Target, a bacterial acylphosphatase: MSSPKSHTSLLLRISGRVQGVGFRYTMRTIANQTGITGWVRNLPDGAVEALIQGDDAALAAMKAWCREGPAFARVDQVQETLRTGEAAHESFAIRG

Starting antibody Fv: VH: QVQLLESGAELARPGASVKLSCKASGYTFTSYAIQWVRQRPGQGLEWIGAIYPGDSDTRYSQKFKGKATLTADTSSSTASMQLSSLASEDSAVYYCARELGTLDYWGQGTSVTVSS VL: DIQMTQSPSSLSASLGGKVTITCKANQDTYGLVAWYQHKPGKGPRLLIYYANRLHSGISSRFSGSGSGRDYSFSISNLEPEDAATYYCLQTLKLPITFGGGTKLEIK

Predicted complex (target, then binder):
């Protein structure tokens, strides 16, 4: 007998003026407040990439926030990809 | 070593304009927003607007649209705010601040006095 | 707009004591609340960010907590230099908005 531990995992690619505006730190704060796990990083091309895991309500709230971003971000696009087979993360980490 | 140095006190007549400056040092000016906040005598803090010097994107509180104009000069690492059509209610101390998730470094404030 | 209701508006406390100031938002701010100290003639000073993180160089006598809509800020072991006005700030949405402030006197 086993208890599944996997959650829905989404990979987000967020483009625009999204680096240097506190995006990663703000996302971690929201994730910790809503129970989302995963990670976020800056990409070399100026985008932000995040893997988010959680229940449907938490993921919907995070996705809705990502379309606006931190108070002074300009979010041009949020691309979302379902990730299958992703191991459960125990926290939300900033990876760079 | 992040520093924001604001320009000196201003005395103006009603209807005039003034331009306040905020010179940044100790960080990459074009990579962080500059926020503007005021405090009227005996009042709390209120947000005016912000500029992102890297692309000159600006945001304004609805109350200050048409009153304040924000600019940035990347060659001198200086953000500026012009206040137009001054009235007595514009008498206040005006602050600039750098944003990183919150307003982490502030200038010392510029006093503006509007008197007839 | 997000409204931050800060209380009390003023208080007086004794040296060595502890005070607590609260801010309540009219919608969830997800811990995106900071606390500032403001003294006349100076720019505000950041004390606490992201609800509970101590800013670099700030005494651990200052603390913050809260989630959702309800946030608290405390100063323990009060010292004379703690006399100031304190503000909360939410940074979730523009316009960023401050609480009304709390004037602390040390008596």
């Amino acid at each position: 007998m086993s208890s599944p531990k996997s959650h829905t995992s989404l990979l987000l690619r967020i483009s625009g003026r999204v680096q240097g505006v506190g995006f990663r730190y703000t996302m971690r704060t929201i994730a910790n407040q809503t129970g989302i796990t995963g990670w976020v990083r800056n990409l070399p091309d100026g985008a932000v990439e995040a893997l988010i895991q959680g229940d449907d309500a938490a993921l919907a709230a995070m996705k809705a926030w990502c379309r606006e971003g931190p108070a002074f971000a300009r979010v041009d696009q949020v691309q979302e990809t379902l990730r299958t087979g992703e191991a459960a993360h125990e926290s939300f980490a900033i990876r760079g | 070593q992040v520093q924001l140095l604001e320009s000196g006190a201003e005395l103006a007549r009603p209807g005039a304009s003034v331009k306040l400056s905020c010179k940044a040092s100790g960080y990459t000016f074009t990579s962080y927003a500059i926020q503007w906040v005021r405090q009227r005598p005996g009042q709390g803090l209120e947000w005016i607007g912000a500029i992102y010097p890297g692309d000159s994107d600006t945001r304004y509180s609805q109350k200050f649209k048409g009153k304040a104009t924000l600019t940035a000069d990347t060659s001198s690492s200086t953000a500026s705010m012009q206040l137009s059509s001054l009235a007595s209610e514009d008498s206040a101390v005006y602050y600039c601040a750098r944003e990183l998730g919150t307003l982490d470094y502030w200038g010392q404030g510029t006093s503006v006095t509007v008197s007839s | 707009d997000i409204q931050m209701t800060q209380s009390p508006s003023s208080l007086s406390a004794s040296l060595g004591g502890k005070v607590t100031i609260t801010c309540k938002a009219n919608q969830d701010t997800y811990g995106l609340v900071a606390w500032y100290q403001h003294k006349p003639g100076k720019g505000p000073r950041l004390l606490i960010y992201y609800a509970n993180r101590l800013h670099s160089g700030i005494s651990s006598r200052f603390s913050g907590s809260g989630s959702g809509r309800d946030y608290s800020f405390s100063i323990s072991n009060l010292e004379p230099e703690d006399a100031a006005t304190y503000y909360c700030l939410q940074t979730l949405k523009l316009p960023i908005t401050f609480g009304g402030g709390t004037k602390l006197e040390i008596k």

The site combined a helical face of the target (Tyr25 to Gln33), loops around Gly20 and Phe72, and the strand residues Arg17 and Arg74. The antibody's light chain (LC) initially covered the helix, while its heavy chain (HC) met Phe72 and the strand arginines. Numbering runs sequentially along each chain, and residues without a chain label belong to the target. All structures and binding outcomes here were computed, not measured.

## Mutant 1: HC 103, LC 96

With isoleucine in place of HC Leu103 and valine in place of LC Ile96, predicted binding improved greatly over the starting design. The old HC CDR3 leucine had no consistent contact, and the old LC CDR3 isoleucine only grazed Ala71. Both replacements settled against Phe72, suggesting a better hydrophobic fit around its ring, while LC Leu32 and LC Tyr50 gained contact with Tyr25. This mutant became the incumbent, the design to beat.

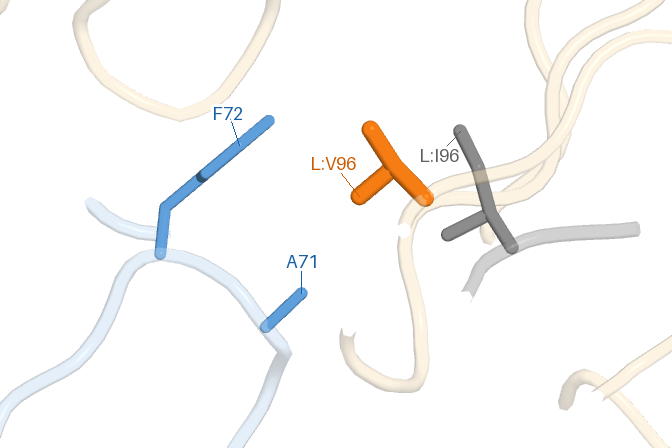
Valine (orange) in place of LC Ile96 (gray), with target Ala71 and Phe72 (blue). The close-ups each come from a single predicted structure, whose polar contacts are dashed; the description keeps to bonds found in a majority of the models.

## Mutant 2: HC 52 and 100, LC 30

The mutant with arginine in place of HC Tyr52, phenylalanine in place of HC Leu100 and serine in place of LC Tyr30 was predicted to bind far worse. No reliable pose emerged, so only the old contacts offered clues. HC Tyr52 had rested against Arg17, where another positive charge might be repelled, and HC Leu100 had brushed Gly20. LC Tyr30 had spanned Thr26, Thr29, Ile30 and Gln33, more helix than serine could cover.

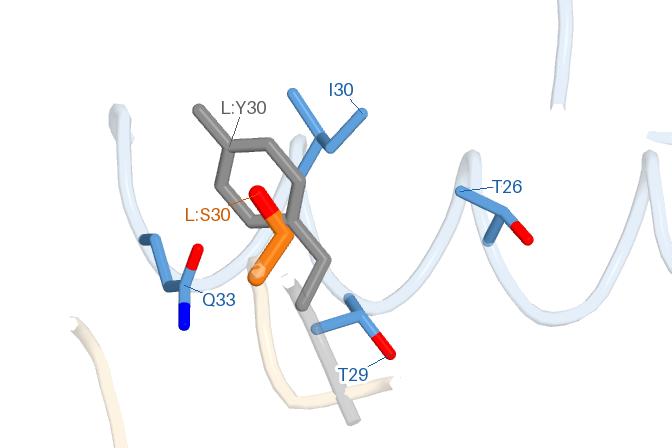
Serine in place of LC Tyr30, with Thr26, Thr29, Ile30 and Gln33.

## Mutant 3: HC 57, LC 53 and 94

When the incumbent took on glutamate in place of HC Asp57, proline in place of LC Arg53 and tyrosine in place of LC Leu94, modelled engagement was severely impaired. The aspartate's salt bridge to Arg17 gave way to a glancing contact with Arg74, and HC Gly101 lost its backbone hydrogen bond to Gly20. Those losses apparently outweighed removing a positive charge near Arg28 and extending LC 94 from Ala71 onto Phe72.

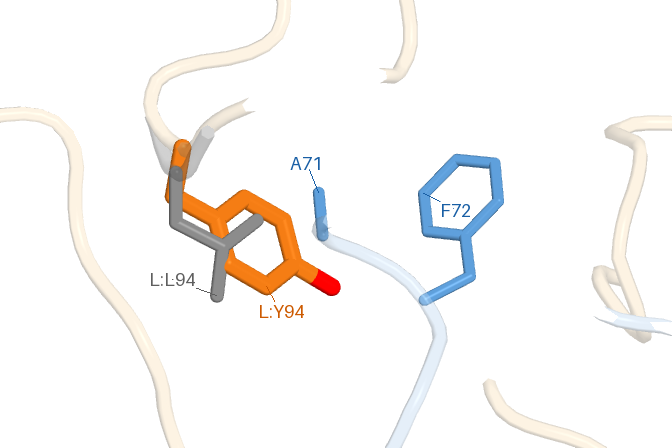
Tyrosine in place of LC Leu94, with Ala71 and Phe72.

## Mutant 4: LC 92

Introducing asparagine in place of LC Leu92 improved predicted binding. Both residues hydrogen-bonded to Ala71 backbone to backbone, so the contacts did not explain the gain. A smaller, polar side chain may simply have suited this CDR3 position. The swap stood alone, earned the credit and was carried forward.

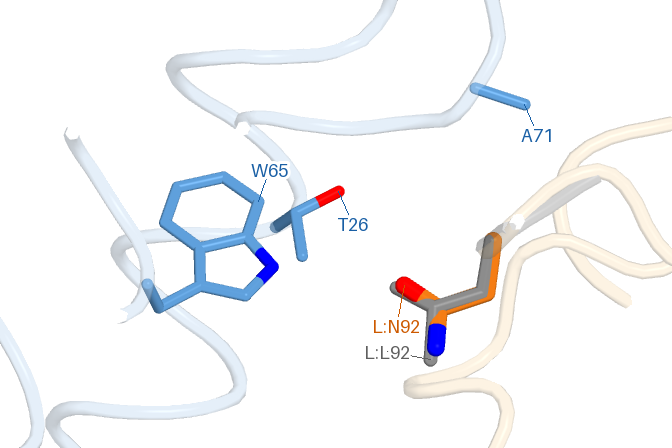
Asparagine in place of LC Leu92, with Thr26, Trp65 and Ala71.

## Mutant 5: HC 99, LC 30

With isoleucine in place of HC Glu99 and aspartate in place of LC Tyr30, the antibody was expected to bind much worse. HC 99 stayed against Phe72, but LC 30 went from covering the helix and Trp65 to skimming Gln33. A short, charged side chain was probably a poor match for that partly hydrophobic surface. HC Ile103 also left Phe72, and LC Thr91 lost its backbone bond to Ala71.

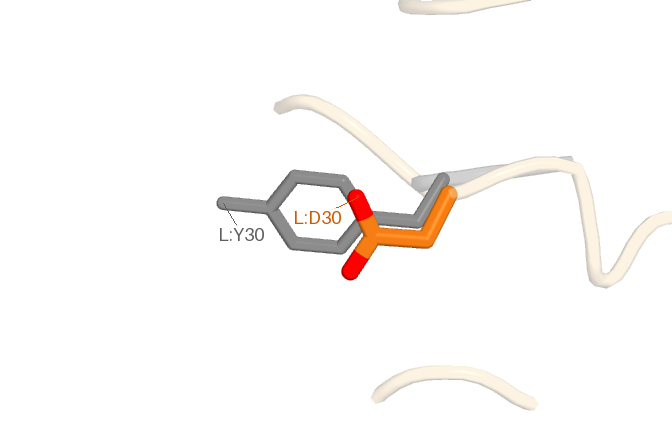
Aspartate in place of LC Tyr30, with the old binder overlaid on the new pose and no target residue near enough to draw.

## Mutant 6: HC 33, 100 and 101

Given glycine in place of HC Ala33, asparagine in place of HC Leu100 and serine in place of HC Gly101, the design engaged the target better in the model. HC 33 had no regular contact either way, HC 100 eased away from Gly20, and HC 101 kept its backbone bond to that glycine. Nothing there accounted for the gain or singled out a swap. All three passed into the new incumbent.

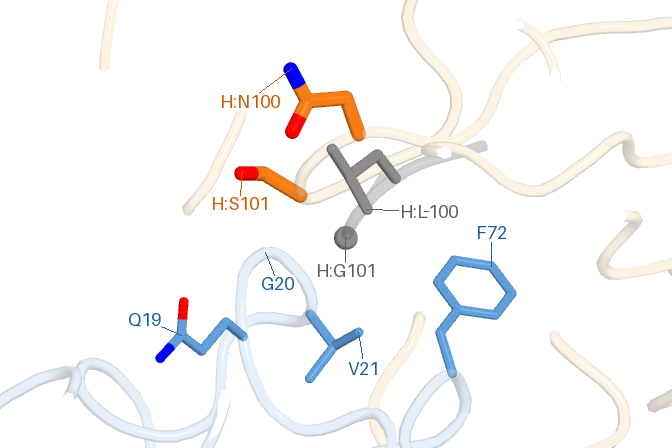
Serine in place of HC Gly101 and asparagine in place of HC Leu100, with Gln19, Gly20, Val21 and Phe72.

## Mutant 7: HC 52, LC 31 and 94

When methionine in place of HC Tyr52, tryptophan in place of LC Gly31 and isoleucine in place of LC Leu94 were introduced, predicted binding weakened sharply. HC 52 still met Arg17 and LC 94 still met Ala71. The glycine's backbone hydrogen bond to Tyr25 vanished, however, and tryptophan only brushed Thr29, perhaps too bulky to let CDR1 approach the helix. LC Asp28 and LC Tyr30 lost Gln33, while HC Glu99 took over HC Asp55's salt bridge to Arg17.

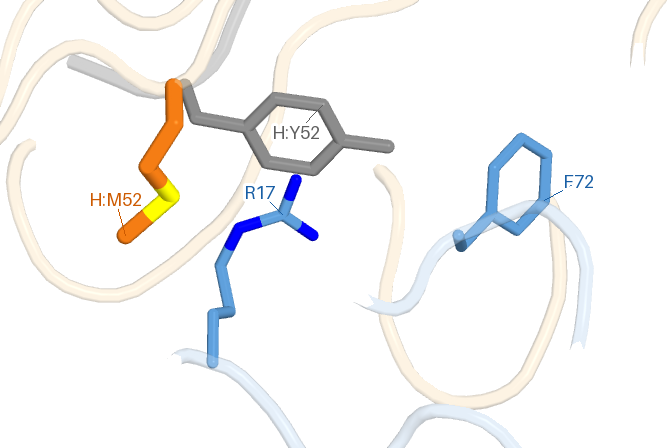
Methionine in place of HC Tyr52, with Arg17 and Phe72.

## Mutant 8: HC 52, LC 30

The mutant carrying phenylalanine in place of HC Tyr52 and glycine in place of LC Tyr30 was computed to bind far worse. Phenylalanine kept Arg17 and added Phe72. Glycine retained a backbone hydrogen bond to Thr29 but surrendered all the tyrosine's packing along the helix, and LC Leu32 lost Thr26. The uncovered helix was the likelier cause, and extra contact around Phe72 did not compensate.

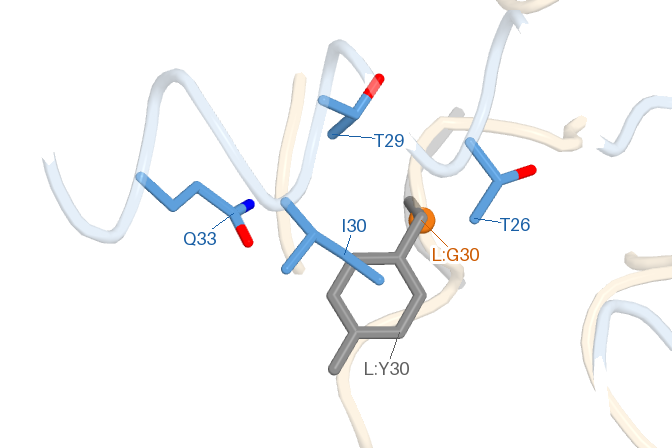
Glycine in place of LC Tyr30, with Thr26, Thr29, Ile30 and Gln33.

## Mutant 9: HC 32, LC 29

With phenylalanine in place of HC Tyr32 and valine in place of LC Thr29, predicted engagement was preserved. Neither CDR1 position touched the target consistently before or after, which probably explained why dropping their hydroxyls mattered little. The incumbent stayed.

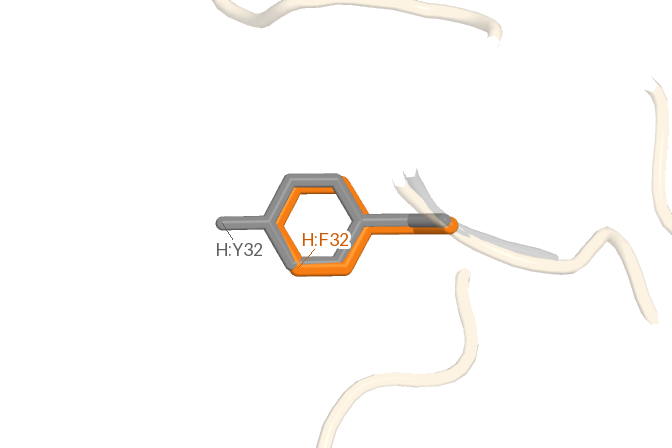
Phenylalanine in place of HC Tyr32, with no target residue near enough to draw.

## Mutant 10: HC 101 and 103, LC 96

Introducing glutamate in place of HC Ser101, leucine in place of HC Ile103 and isoleucine in place of LC Val96 left modelled binding essentially unchanged. Glutamate kept the backbone bond to Gly20 and also leaned against it. HC 103 loosened its contact with Phe72, while LC 96 held on. Since this reversed both swaps of mutant 1, either their advantage depended on context or the glutamate offset their loss. The changes were not kept.

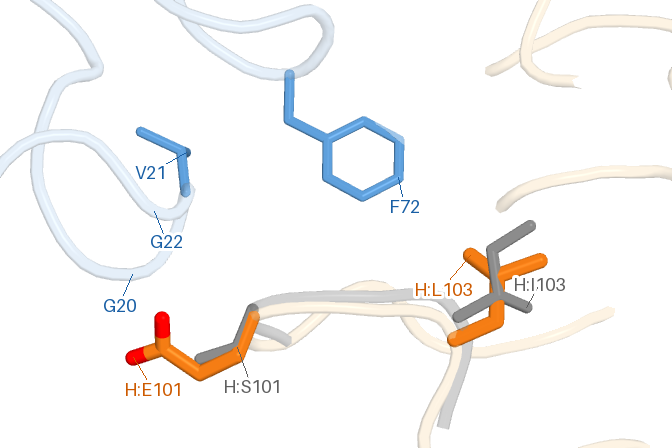
Glutamate in place of HC Ser101 and leucine in place of HC Ile103, with Gly20, Val21, Gly22 and Phe72.

## Mutant 11: HC 52, LC 50 and 96

With leucine in place of HC Tyr52, histidine in place of LC Tyr50 and tryptophan in place of LC Val96, the antibody was predicted to bind much worse. The pose shifted, and HC 52 traded Arg17 for Phe72. LC Tyr50, in CDR2, had both nestled against and hydrogen-bonded to Gly22 and Tyr25, whereas histidine met Thr29. Tryptophan, possibly too large to fit beside Phe72, only grazed Ala71. HC Asp55's bridge to Arg74 and HC Ser101's bond to Gly20 also broke.

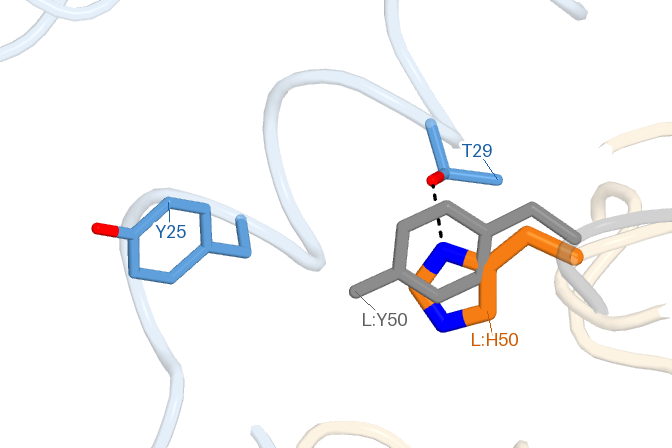
Histidine in place of LC Tyr50, with Tyr25 and Thr29 and the old binder overlaid on the new pose.

## Mutant 12: LC 51 and 92

When the incumbent took on isoleucine in place of LC Ala51 and glutamine in place of LC Asn92, expected engagement held level. LC 51 remained at the fringe of Tyr25, and glutamine kept the backbone bond to Ala71, although LC Leu32 lost Thr26. Either amide seemed acceptable at LC 92, but the incumbent remained.

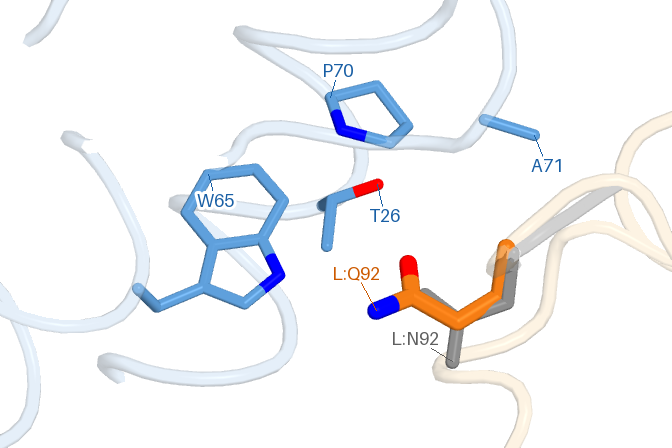
Glutamine in place of LC Asn92, with Thr26, Trp65, Pro70 and Ala71.

## Mutant 13: HC 57 and 59, LC 30

Putting glutamate in place of HC Asp57, lysine in place of HC Arg59 and phenylalanine in place of LC Tyr30 made little difference to predicted binding. Phenylalanine reproduced the tyrosine's helix contacts, suggesting that the ring mattered more than the hydroxyl. Glutamate kept the Arg17 salt bridge this time, so it was not inherently the problem in mutant 3. Lysine still bonded to the Ala73 backbone and added Ala71 and Phe72, but remained a positive charge near Arg17. None was adopted.

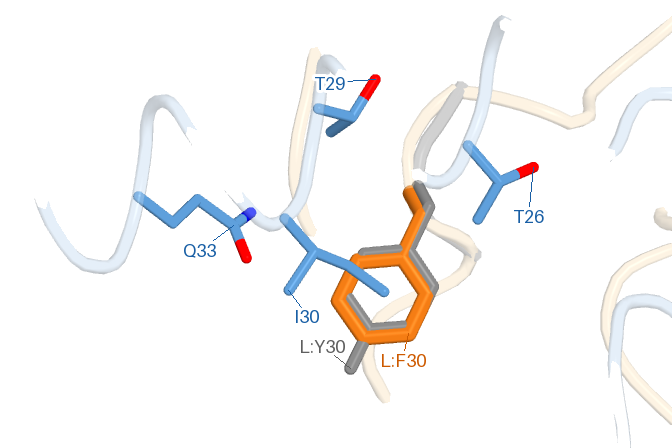
Phenylalanine in place of LC Tyr30, with Thr26, Thr29, Ile30 and Gln33.

## Mutant 14: LC 32 and 96

The mutant with isoleucine in place of LC Leu32 and glycine in place of LC Val96 was modelled as binding far worse. Isoleucine kept Tyr25 but lost Thr26, and glycine had no side chain to offer Phe72. LC Thr91 and LC Asn92 both lost their backbone bonds to Ala71. Because mutant 12 had tolerated losing the Thr26 contact, the loosened CDR3 looked the more probable cause.

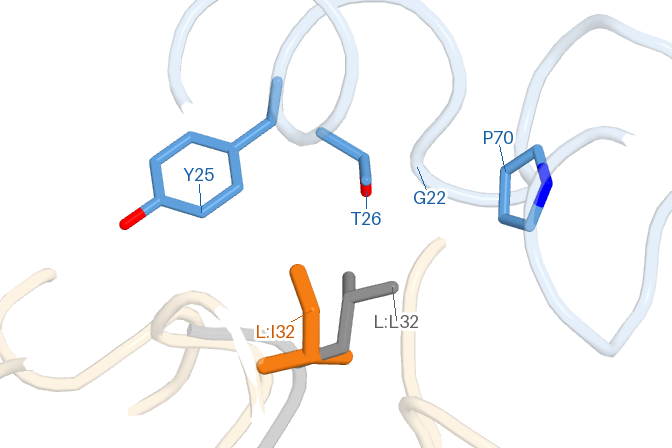
Isoleucine in place of LC Leu32, with Gly22, Tyr25, Thr26 and Pro70.

## Mutant 15: HC 99 and 100, LC 50

With tyrosine in place of HC Glu99, isoleucine in place of HC Asn100 and glutamine in place of LC Tyr50, predicted engagement was impaired. HC 99 kept Phe72, and HC 100 sat more closely against Gly20. Glutamine held Tyr25 but lost both the packing and the hydrogen bond at Gly22. That suggested tyrosine's ring and hydroxyl were useful there, though the HC swaps could have contributed.

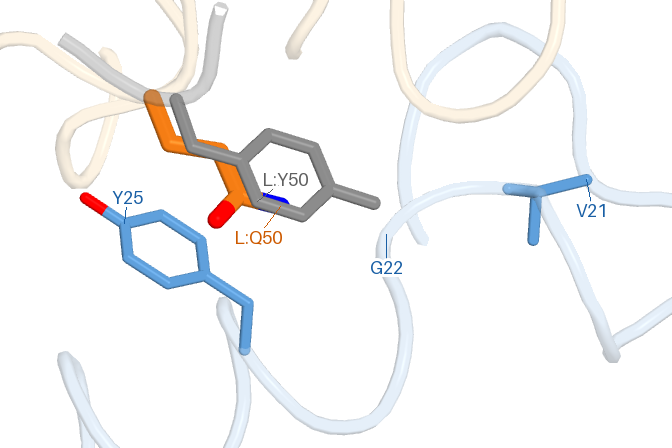
Glutamine in place of LC Tyr50, with Val21, Gly22 and Tyr25.

## Mutant 16: HC 35 and 52, LC 93

Introducing leucine in place of HC Gln35, glutamate in place of HC Tyr52 and arginine in place of LC Lys93 greatly weakened computed binding. HC 35 stayed against Phe72, and LC 93 went from skimming Glu68 and Ala71 to bonding with the Gly69 backbone. Glutamate formed a salt bridge to Arg17, but HC Asp55 lost its own, so the added acid may merely have competed. The contacts did not explain a drop this large.

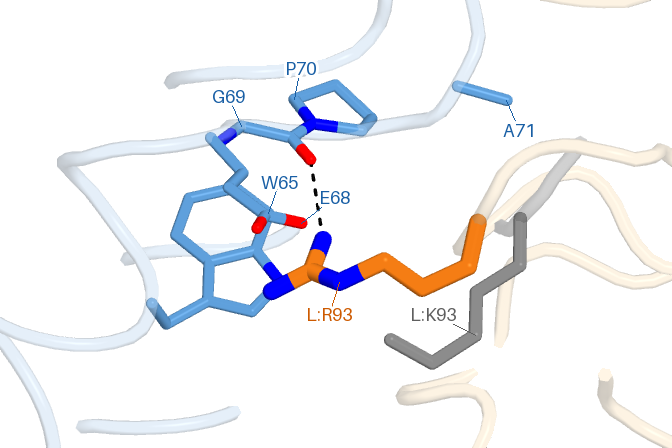
Arginine in place of LC Lys93, with Trp65, Glu68, Gly69, Pro70 and Ala71.

## What the predictions favored

The best design was mutant 6, predicted to bind far better than the start through a confidently modelled interface. It carried HC Gly33, Asn100, Ser101 and Ile103, with LC Asn92 and Val96.

Its sequence: VH: QVQLLESGAELARPGASVKLSCKASGYTFTSYGIQWVRQRPGQGLEWIGAIYPGDSDTRYSQKFKGKATLTADTSSSTASMQLSSLASEDSAVYYCARENSTIDYWGQGTSVTVSS VL: DIQMTQSPSSLSASLGGKVTITCKANQDTYGLVAWYQHKPGKGPRLLIYYANRLHSGISSRFSGSGSGRDYSFSISNLEPEDAATYYCLQTNKLPVTFGGGTKLEIK

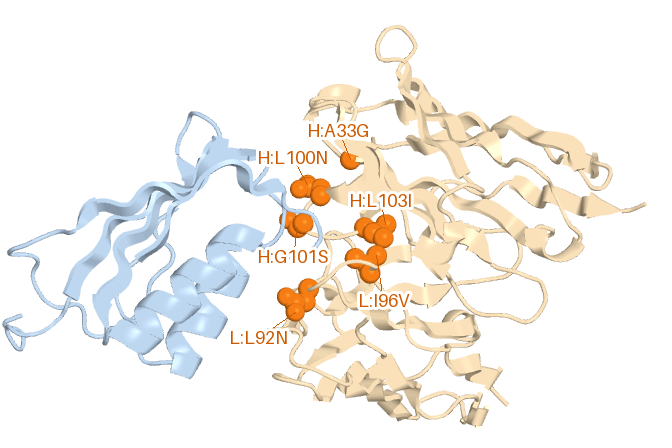
The final complex, with the target pale blue, the binder pale orange and side chains changed from the start as orange spheres.

Around Phe72, lined by HC Gln35, HC Glu99 and LC Thr91, the predictions favored medium aliphatic side chains at HC 103 and LC 96. On the helix they favored an aromatic ring at LC 30, glycine at LC 31, leucine at LC 32 and tyrosine at LC 50. Backbone bonds ran from LC 91 and 92 to Ala71 and from HC 101 to Gly20, with an amide side chain preferred to leucine at LC 92. The strand arginines were best met by acids at HC 55 and 57 beside HC Tyr52.

The predictions argued against small residues at LC 30, glycine or tryptophan at LC 96, bulk at LC 31, and replacing HC Tyr52 or LC Tyr50. Each of these came with other swaps, however, so none was isolated as the cause of a loss.